# Designing an antibody against a Campylobacterales acyl carrier protein

A tyrosine on a target helix, surrounded by residues from both antibody chains, marked the site. The target was an acyl carrier protein from Campylobacterales, and the binder was an antibody Fv. None of these antibodies was made or tested; all structures and binding effects were predicted.

Target sequence: MDKQEFNELLKRVNLTKKEFAELVGVLPTSVNNWGSSQNIPYWVETWLLNYEKSNRYEKIKELTKDI

Starting design: VH: QVQLVQSGGGVVQPRRSLRLSCAASGFTFSDYEMHWVRQAPGKGLEWVAVILYDGSNKYYADSVKGRFTVSRDNSKNTLYLQMNSLRAEDTSVYYCARNLQSPFSPRLYVAALGTWGQGTLVTVSS VL: QPVLTQPPSASGSPGQRVTISCSGSSSNIGVLGVNWYQQLPGTAPKLLIYSDDKRPSGVPDRFSGSKSGTSASLAISGLQSEDEAVYYCAALDDNRDTGLVFGGGTKLTVL

Here is the predicted structure of the unmutated complex.
Amino acid sequence: MDKQEFNELLKRVNLTKKEFAELVGVLPTSVNNWGSSQNIPYWVETWLLNYEKSNRYEKIKELTKDI
Amino acid sequence: QVQLVQSGGGVVQPRRSLRLSCAASGFTFSDYEMHWVRQAPGKGLEWVAVILYDGSNKYYADSVKGRFTVSRDNSKNTLYLQMNSLRAEDTSVYYCARNLQSPFSPRLYVAALGTWGQGTLVTVSS
Amino acid sequence: QPVLTQPPSASGSPGQRVTISCSGSSSNIGVLGVNWYQQLPGTAPKLLIYSDDKRPSGVPDRFSGSKSGTSASLAISGLQSEDEAVYYCAALDDNRDTGLVFGGGTKLTVL
């Protein structure tokens, strides 16, 4: 995952870098270094993909609750 | 029950190749990230690789990057590790492992390896 | 050396309480939580504790975990001879692709 992919995925799941950092327990400075001075850790992508799927699950559950 | 059954190990000469297999059963394989972890004789655990859900996203430890390829066949419920350009320091027991958490849980991601295969010994020696 | 530091050995008598430490940094122990694995002789590792203090189904409550700052601890109460194993802590790492790291392991001997 590169910096552009990271930024696009954050936008897709409606998180700012600050909100993401708070959720996962990292410093904002670490997040700012990802994709430039540091490689992005593998778990960043898998966390965001899991978060997206969890949000989709909750949305489907909400839309189907009256059927 | 949830089970990971490994195969494909053995003794091989340096600079040769070997492919490990990990057959999954008892769960929806395509829903889980899968890992490889290795352990040199008498040593600790070392993370090797992870492959996400559909197999398009793969990550490697620096020690194996460019030499090892993780892959999965979701239609066969099987995880693979292709090991090329093998070195003596690659001698280890190799474990496949499944993440504890399903992606459809409302809980935040947990990077815990909940189910492990039995391990496969790879010995690289002249 | 290992990113997560554990004592190489620990010991206790049956029925006693033993603790095993894991020392790291905010770049690993501070991220999402600490996990513990038990490896009995000649077997694959088994998940013992996840998210600092949670037990998977089938793990007895005499195993407990805690975290404070950049350190984590595994406690084993009511020590039994079958607890003789190597115990590994593990955590995520926030600054490279190696992203999942293990401690060096602690060999527990039951007297």
């Amino acid at each position: 995952m590169d910096k552009q992919e990271f930024n696009e995925l954050l936008k897709r799941v409606n998180l700012t870098k600050k909100e993401f950092a708070e959720l996962v327990g990292v410093l904002p400075t670490s997040v700012n270094n990802w994709g430039s001075s540091q490689n992005i850790p593998y778990w960043v992508e898998t966390w965001l993909l899991n978060y997206e799927k969890s949000n989709r699950y909750e949305k489907i559950k909400e839309l189907t609750k009256d059927i | 029950q949830v089970q990971l059954v490994q195969s494909g190990g053995g003794v091989v000469q340096p600079r040769r190749s070997l492919r490990l297999s990990c057959a999954a059963s008892g769960f929806t394989f395509s829903d889980y990230e899968m890992h490889w972890v290795r352990q040199a004789p008498g040593k600790g655990l070392e993370w090797v690789a992870v492959i996400l859900y559909d197999g398009s996203n793969k990550y490697y430890a620096d020690s194996v990057k460019g030499r090892f390829t993780v892959s999965r066949d979701n239609s066969k419920n099987t995880l693979y590790l292709q090991m090329n350009s093998l070195r003596a320091e690659d001698t280890s027991v190799y474990y496949c492992a499944r993440n504890l958490q399903s992606p459809f849980s409302p809980r935040l991601y947990v990077a815990a390896l909940g189910t492990w295969g039995q391990g496969t010994l790879v010995t690289v020696s002249s | 050396q290992p990113v997560l530091t554990q004592p190489p050995s620990a010991s206790g008598s049956p029925g006693q309480r033993v603790t095993i430490s894991c020392s790291g940094s905010s770049s690993n122990i501070g991220v999402l939580g600490v996990n513990w694995y038990q490896q009995l002789p000649g077997t694959a590792p088994k998940l013992l504790i996840y998210s600092d203090d949670k037990r998977p189904s089938g793990v007895p409550d005499r195993f407990s975990g805690s975290k404070s700052g950049t350190s984590a601890s595994l406690a084993i109460s009511g020590l039994q001879s079958e607890d003789e194993a190597v115990y590994y802590c593990a955590a995520l790492d926030d600054n490279r692709d190696t992203g999942l790291v293990f401690g060096g392991g602690t060999k527990l001997t039951v007297l």

Numbering ran sequentially along each chain, without an antibody scheme. The tyrosine, target Tyr42, lay against heavy-chain His35, Trp47, Val50 and Tyr59 and light-chain Leu92. The light chain also met target Val24, Val26, Trp34 and Trp43, while heavy-chain loops followed the target helix from Glu45 to Lys53. This design was the first running best.

## Round 1: heavy-chain L52G/Y109F and light-chain D93R

Heavy-chain L52G/Y109F with light-chain D93R was predicted to make a far worse binder. Heavy-chain Leu52 had rested on target Glu45 and Thr46, and heavy-chain Tyr109 on target Thr46, Trp47 and Asn50. Light-chain Asp93 had made a backbone hydrogen bond to target Trp43. The variant had no reliable pose, and the lost side chain, missing hydroxyl and reversed charge could not be judged separately.

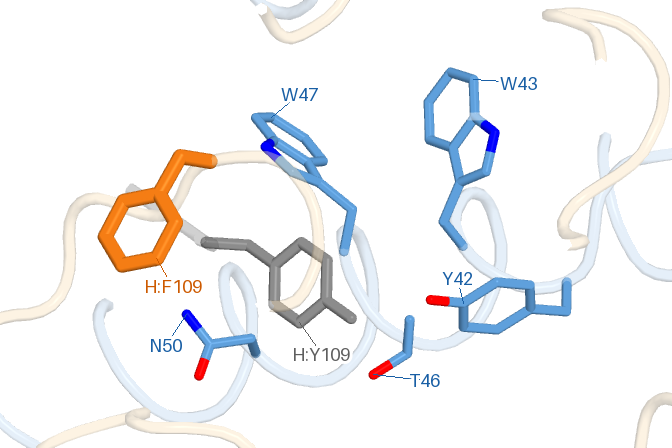
Heavy-chain Y109F is overlaid on the earlier pose near target Thr46, Trp47 and Asn50, with the old side chain gray, the new orange and the target blue. Each close-up shows one of several predicted models, with close polar atoms joined by dashes; only those that persist from model to model count as bonds in the text.

## Round 2: light-chain D94S/G99S

Next to the running best, light-chain D94S/G99S was predicted to bind better, and it was carried forward. Light-chain Ser94 kept the backbone hydrogen bond to target Trp34 but left target Val26, while light-chain Ser99 only grazed target Pro41, Tyr42 and Trp43.

In the heavy chain, Pro103 and Ser105 gained backbone bonds to target Asn50, Tyr109 replaced Glu33 in bonding to target Thr46, and Leu108 left target Trp47. The pair may have helped by reseating the antibody.

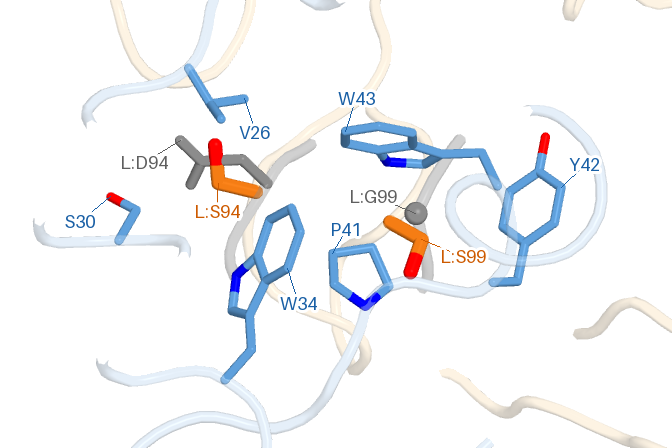
Light-chain D94S/G99S is shown with target Val26, Trp34, Pro41, Tyr42 and Trp43.

## Round 3: heavy-chain Y109L

The short version for heavy-chain Y109L: far worse predicted binding. The tyrosine had lain across target Thr46, Trp47 and Asn50, hydrogen-bonding to Thr46 and, through backbone, to Asn50. Leucine held no lasting contact, and heavy-chain Ser105 and Arg107 lost their backbone bonds to target Asn50. A shorter, nonaromatic side chain apparently could not support this loop arrangement.

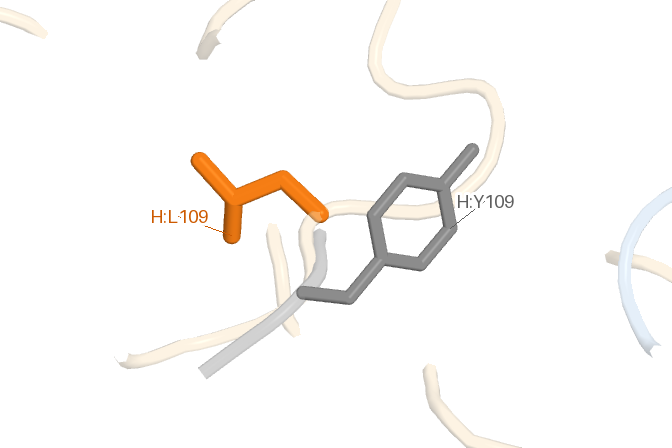
Heavy-chain Y109L is shown with the old binder overlaid on the new pose and no target residue near enough to draw.

## Round 4: heavy-chain E33L/Y109L and light-chain S99I

The predicted outcome for heavy-chain E33L/Y109L with light-chain S99I, against the running best, was a large loss. Heavy-chain Glu33 had only brushed target Thr46, and light-chain Ser99 target Pro41 to Trp43. No dependable pose emerged. Since Y109L had been costly alone, it may have sufficed here.

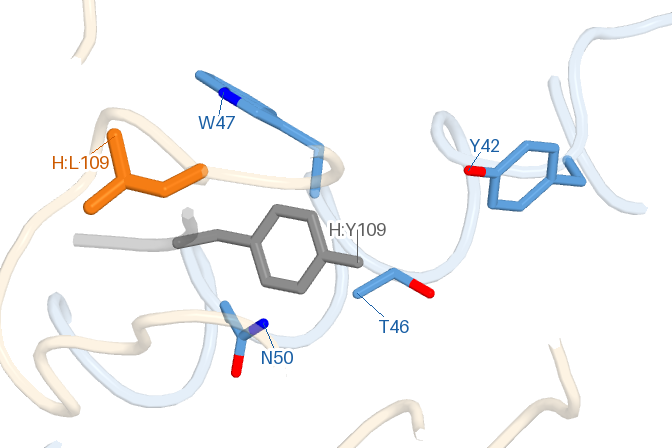
Heavy-chain Y109L is shown beside target Tyr42, Thr46, Trp47 and Asn50.

## Round 5: heavy-chain F104I

Heavy-chain F104I was modelled as a worse binder. Phenylalanine had merely skimmed target Lys53, and isoleucine found no stable partner. Heavy-chain Tyr53 gained contacts with target Leu49 and Asn50, and heavy-chain Arg107 with target Ser54, but heavy-chain Pro103, Ser105 and Arg107 lost their backbone bonds to target Asn50. Isoleucine branches close to the backbone and may have reshaped the loop.

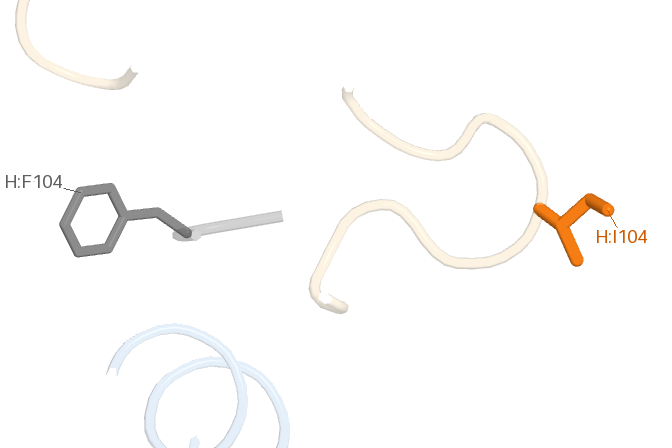
Heavy-chain F104I is shown with the old binder overlaid on the new pose and no target residue in range.

## Round 6: heavy-chain S105F and light-chain S26I

Beside the running best, heavy-chain S105F with light-chain S26I was expected to bind worse. The new phenylalanine lost serine's backbone bond to target Asn50, and heavy-chain Arg107 and Tyr109 lost theirs too. The light-chain isoleucine added only a glancing contact with target Leu27 to the existing one with Gly25. Neither larger side chain found a firm seat.

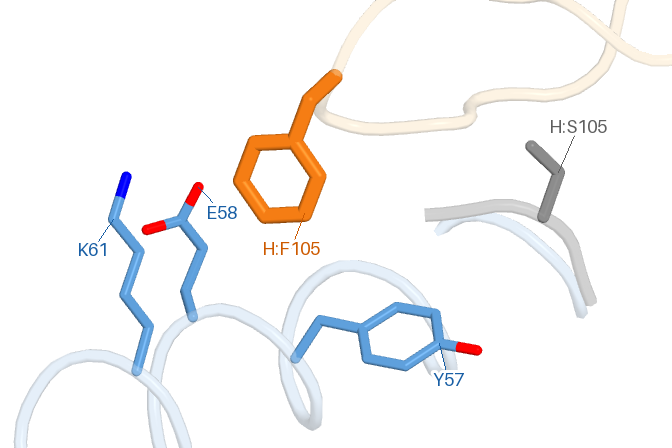
Heavy-chain S105F is shown near target Tyr57, Glu58 and Lys61, with the old binder overlaid on the new pose.

## Round 7: heavy-chain P106I/Y109W and light-chain S99H

In brief, heavy-chain P106I/Y109W with light-chain S99H gave worse computed binding. Tryptophan kept tyrosine's packing and added target Trp43, histidine settled against target Tyr42, and isoleucine, like proline, grazed target Ser54. However, heavy-chain position 109 lost its hydrogen bonds, and heavy-chain Ser105 and Arg107 lost theirs to target Asn50. Extra packing seemingly did not repay those losses.

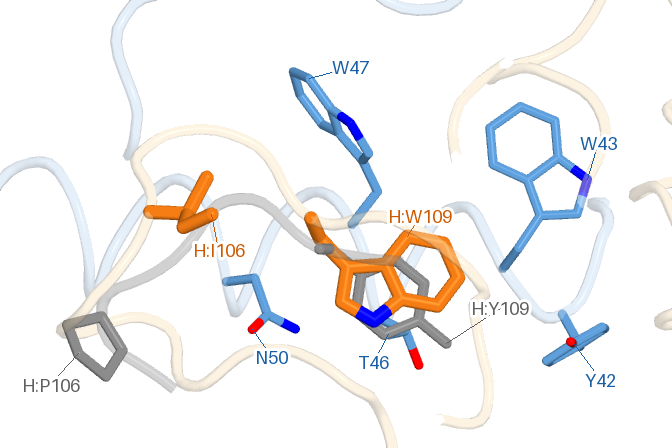
Heavy-chain P106I/Y109W is shown with target Trp43, Thr46, Trp47 and Asn50.

## Round 8: heavy-chain S105F/V110L

Compared with the running best, heavy-chain S105F/V110L brought a large predicted loss. Neither valine nor leucine engaged the target steadily, and phenylalanine again lost serine's backbone bond to target Asn50. Heavy-chain Pro103 and Arg107 also lost bonds to that residue, and heavy-chain Tyr109 its bond to target Thr46. New bonds from heavy-chain Glu33 and Tyr53, to target Thr46 and Asn50 respectively, apparently did not compensate.

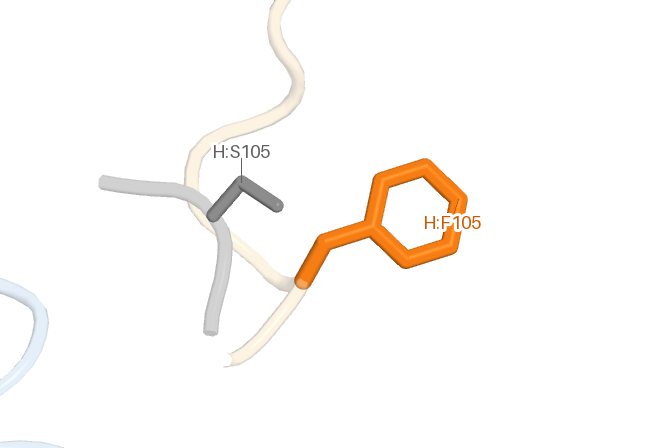
Heavy-chain S105F is shown with the old binder overlaid on the new pose and no target residue nearby.

## Round 9: heavy-chain Y53E

Heavy-chain Y53E was computed to be a far worse binder. Tyrosine had lightly touched target Leu49, whereas glutamate lay loosely by target Asn50 and Lys53. Heavy-chain Pro103, Ser105 and Arg107 lost their backbone bonds to target Asn50. The new charge formed no steady salt bridge with the lysine and may instead have disturbed that network.

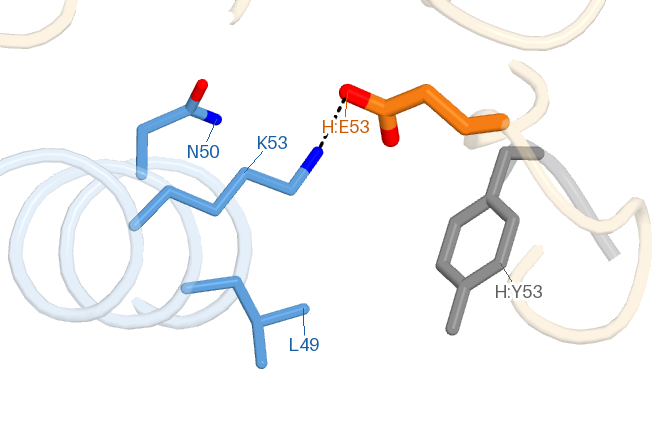
Heavy-chain Y53E is shown near target Leu49, Asn50 and Lys53.

## Round 10: light-chain L92P

Next to the running best, light-chain L92P was predicted to bind about equally well, and it was not kept. Leucine had contacted target Tyr42 and Trp43; proline retained only Trp43, while heavy-chain Tyr53 settled onto target Leu49. A smaller nonpolar residue seemed tolerable here.

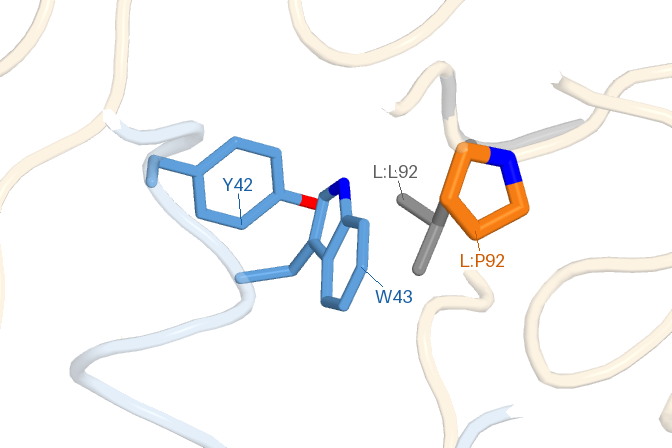
Light-chain L92P is shown beside target Tyr42 and Trp43.

## Round 11: heavy-chain P103L/S105F/A111G

The short version for heavy-chain P103L/S105F/A111G: better predicted binding, and a new running best. Where proline had rested on target Thr46, leucine lay along target Leu49, Asn50 and Lys53, keeping the backbone bond to Asn50. Phenylalanine this time preserved serine's backbone bond to that residue, and glycine, like alanine, skimmed target Tyr42.

Elsewhere in the heavy chain, Glu33 bonded to target Thr46, Tyr53 met target Leu49 and Phe104 met target Lys53. Heavy-chain Leu52 lost its packing and Tyr109 its hydrogen bond at target Thr46, and heavy-chain Arg107 lost its bond to target Asn50. Broader nonpolar coverage of the helix plausibly helped, though no single mutation could take credit. S105F had now appeared in both losing and winning combinations.

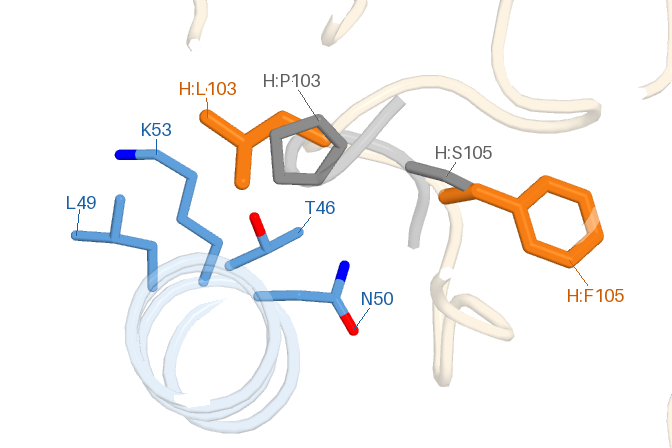
Heavy-chain P103L/S105F is shown with target Thr46, Leu49, Asn50 and Lys53.

## Round 12: heavy-chain Y59T/F105I/R107F

The predicted outcome for heavy-chain Y59T/F105I/R107F, relative to the new running best, was a large loss. Threonine still met target Tyr42 but lacked tyrosine's hydrogen bonds to target Glu45 and the Met1 backbone. Heavy-chain Ile105 and Phe107 kept their positions' backbone bonds, and the latter added packing on target Ser54, Tyr57 and Glu58. Heavy-chain Trp47, Tyr53 and Asn57, however, lost packing on target Tyr42, Leu49 and Glu45, respectively. Losses at the center probably outweighed gains at the edge.

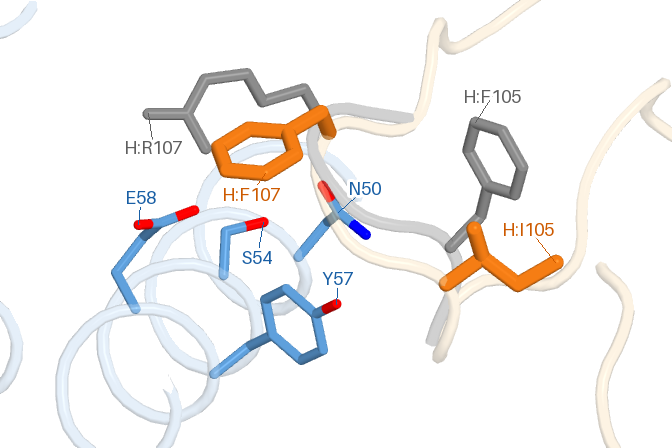
Heavy-chain F105I/R107F is shown with target Asn50, Ser54, Tyr57 and Glu58.

## Round 13: light-chain S94P

Light-chain S94P was predicted to make a far worse binder. Serine had formed backbone hydrogen bonds with target Trp34 and Gln38, but the variant could not be placed reliably. Proline lacks an amide hydrogen and restricts backbone angles, either of which could have disrupted this contact.

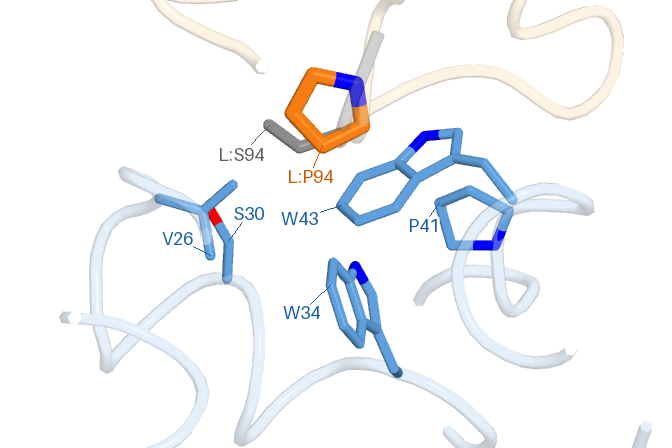
Light-chain S94P is shown near target Val26, Ser30, Trp34 and Trp43.

## Round 14: light-chain L92R

Against the running best, light-chain L92R was expected to bind far worse. Leucine had nestled against target Tyr42 and Trp43, and arginine left the pose uncertain. Since proline had been tolerated earlier, the likely problem was fitting a long, charged side chain beside these rings.

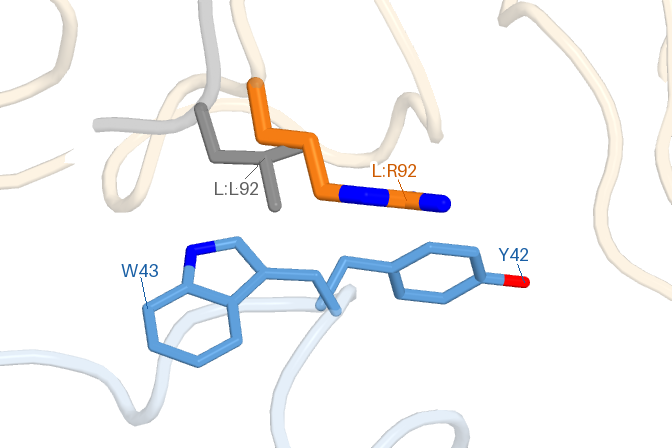
Light-chain L92R is shown beside target Tyr42 and Trp43.

## Round 15: light-chain L32P

In short, light-chain L32P gave far worse modelled binding. Leucine had touched target Val24, Trp43 and Trp47 and shared a backbone-to-backbone hydrogen bond with Val24. The variant had no trustworthy pose; proline may have compromised both that bond and the nonpolar fit.

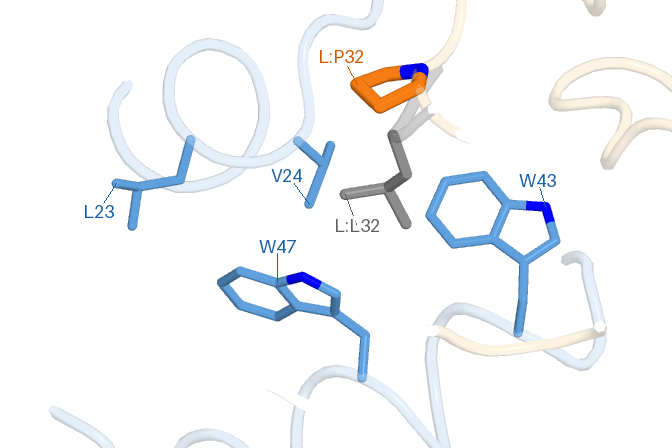
Light-chain L32P is shown with target Leu23, Val24, Trp43 and Trp47.

## Round 16: heavy-chain N57S

With the running best as the comparison, heavy-chain N57S was a predicted gain, and it was carried forward. Asparagine had both hydrogen-bonded to and pressed against target Glu45, while serine kept only the bond. A compact hydroxyl may have served the carboxylate with less crowding, but the contacts alone did not explain the gain.

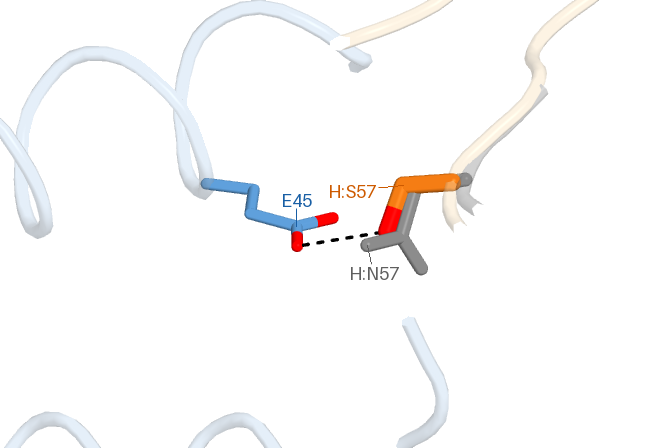
Heavy-chain N57S is shown beside target Glu45.

## Round 17: heavy-chain Y59Q

Heavy-chain Y59Q was modelled as a worse binder. Glutamine lay against target Pro41 and Tyr42 and bonded to the backbone of target Ile40 and Tyr42. Tyrosine's bonds to target Met1 and Glu45 disappeared, as did the bond from light-chain Ser99 to the target Tyr42 backbone. As with threonine, the replacement seemed unable to match a ring bearing a far-reaching hydroxyl.

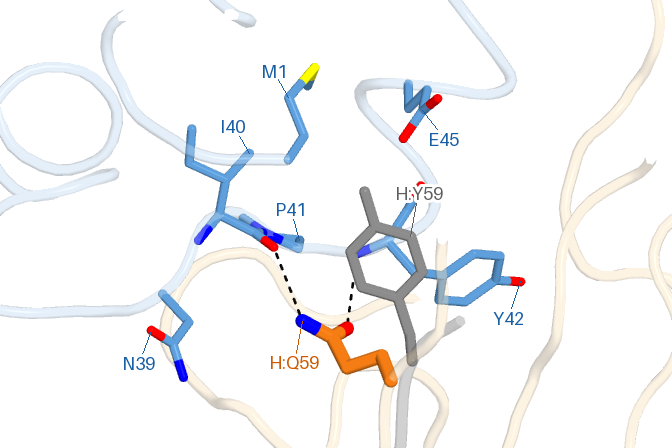
Heavy-chain Y59Q is shown with target Met1, Ile40, Pro41, Tyr42 and Glu45.

## The overall best design

The best design combined light-chain D94S/G99S with heavy-chain N57S/P103L/S105F/A111G. It was predicted to bind far better than the start, with a confidently modelled interface.

Final design: VH: QVQLVQSGGGVVQPRRSLRLSCAASGFTFSDYEMHWVRQAPGKGLEWVAVILYDGSSKYYADSVKGRFTVSRDNSKNTLYLQMNSLRAEDTSVYYCARNLQSLFFPRLYVGALGTWGQGTLVTVSS VL: QPVLTQPPSASGSPGQRVTISCSGSSSNIGVLGVNWYQQLPGTAPKLLIYSDDKRPSGVPDRFSGSKSGTSASLAISGLQSEDEAVYYCAALDSNRDTSLVFGGGTKLTVL

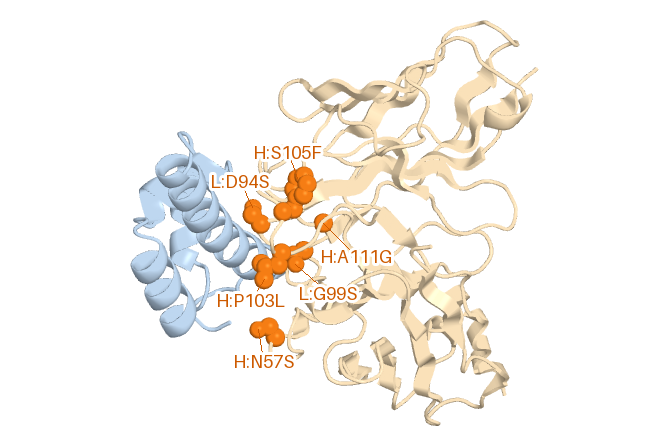
The final complex is shown with the target pale blue, the binder pale orange and side chains that differ from the start as orange spheres.

## What this target wanted

The predictions favored aromatic and nonpolar residues around target Tyr42 and Trp43: heavy-chain His35, Trp47, Val50 and Val110, and light-chain Val31, Leu32 and Leu92. Polar partners suited the neighboring positions, with heavy-chain Ser57 and Tyr59 offering hydroxyls to target Glu45, and heavy-chain Glu33 bonding to target Tyr42 and Thr46. Serines at light-chain 94 and 99 were favored as a pair.

Farther along the helix, the models favored heavy-chain Tyr53, Leu103 and Phe104 covering target Leu49 and Lys53, with the third heavy-chain loop making backbone bonds to target Asn50. Losing several such bonds together repeatedly accompanied weaker predicted binding. Every variant replacing heavy-chain Tyr109 fared worse, although it was no longer a main contact in the final model.

The predictions argued against proline at light-chain 32 or 94, arginine at light-chain 92, glutamate at heavy-chain 53, isoleucine at heavy-chain 104, and giving up heavy-chain Tyr59, even when other contacts appeared in exchange.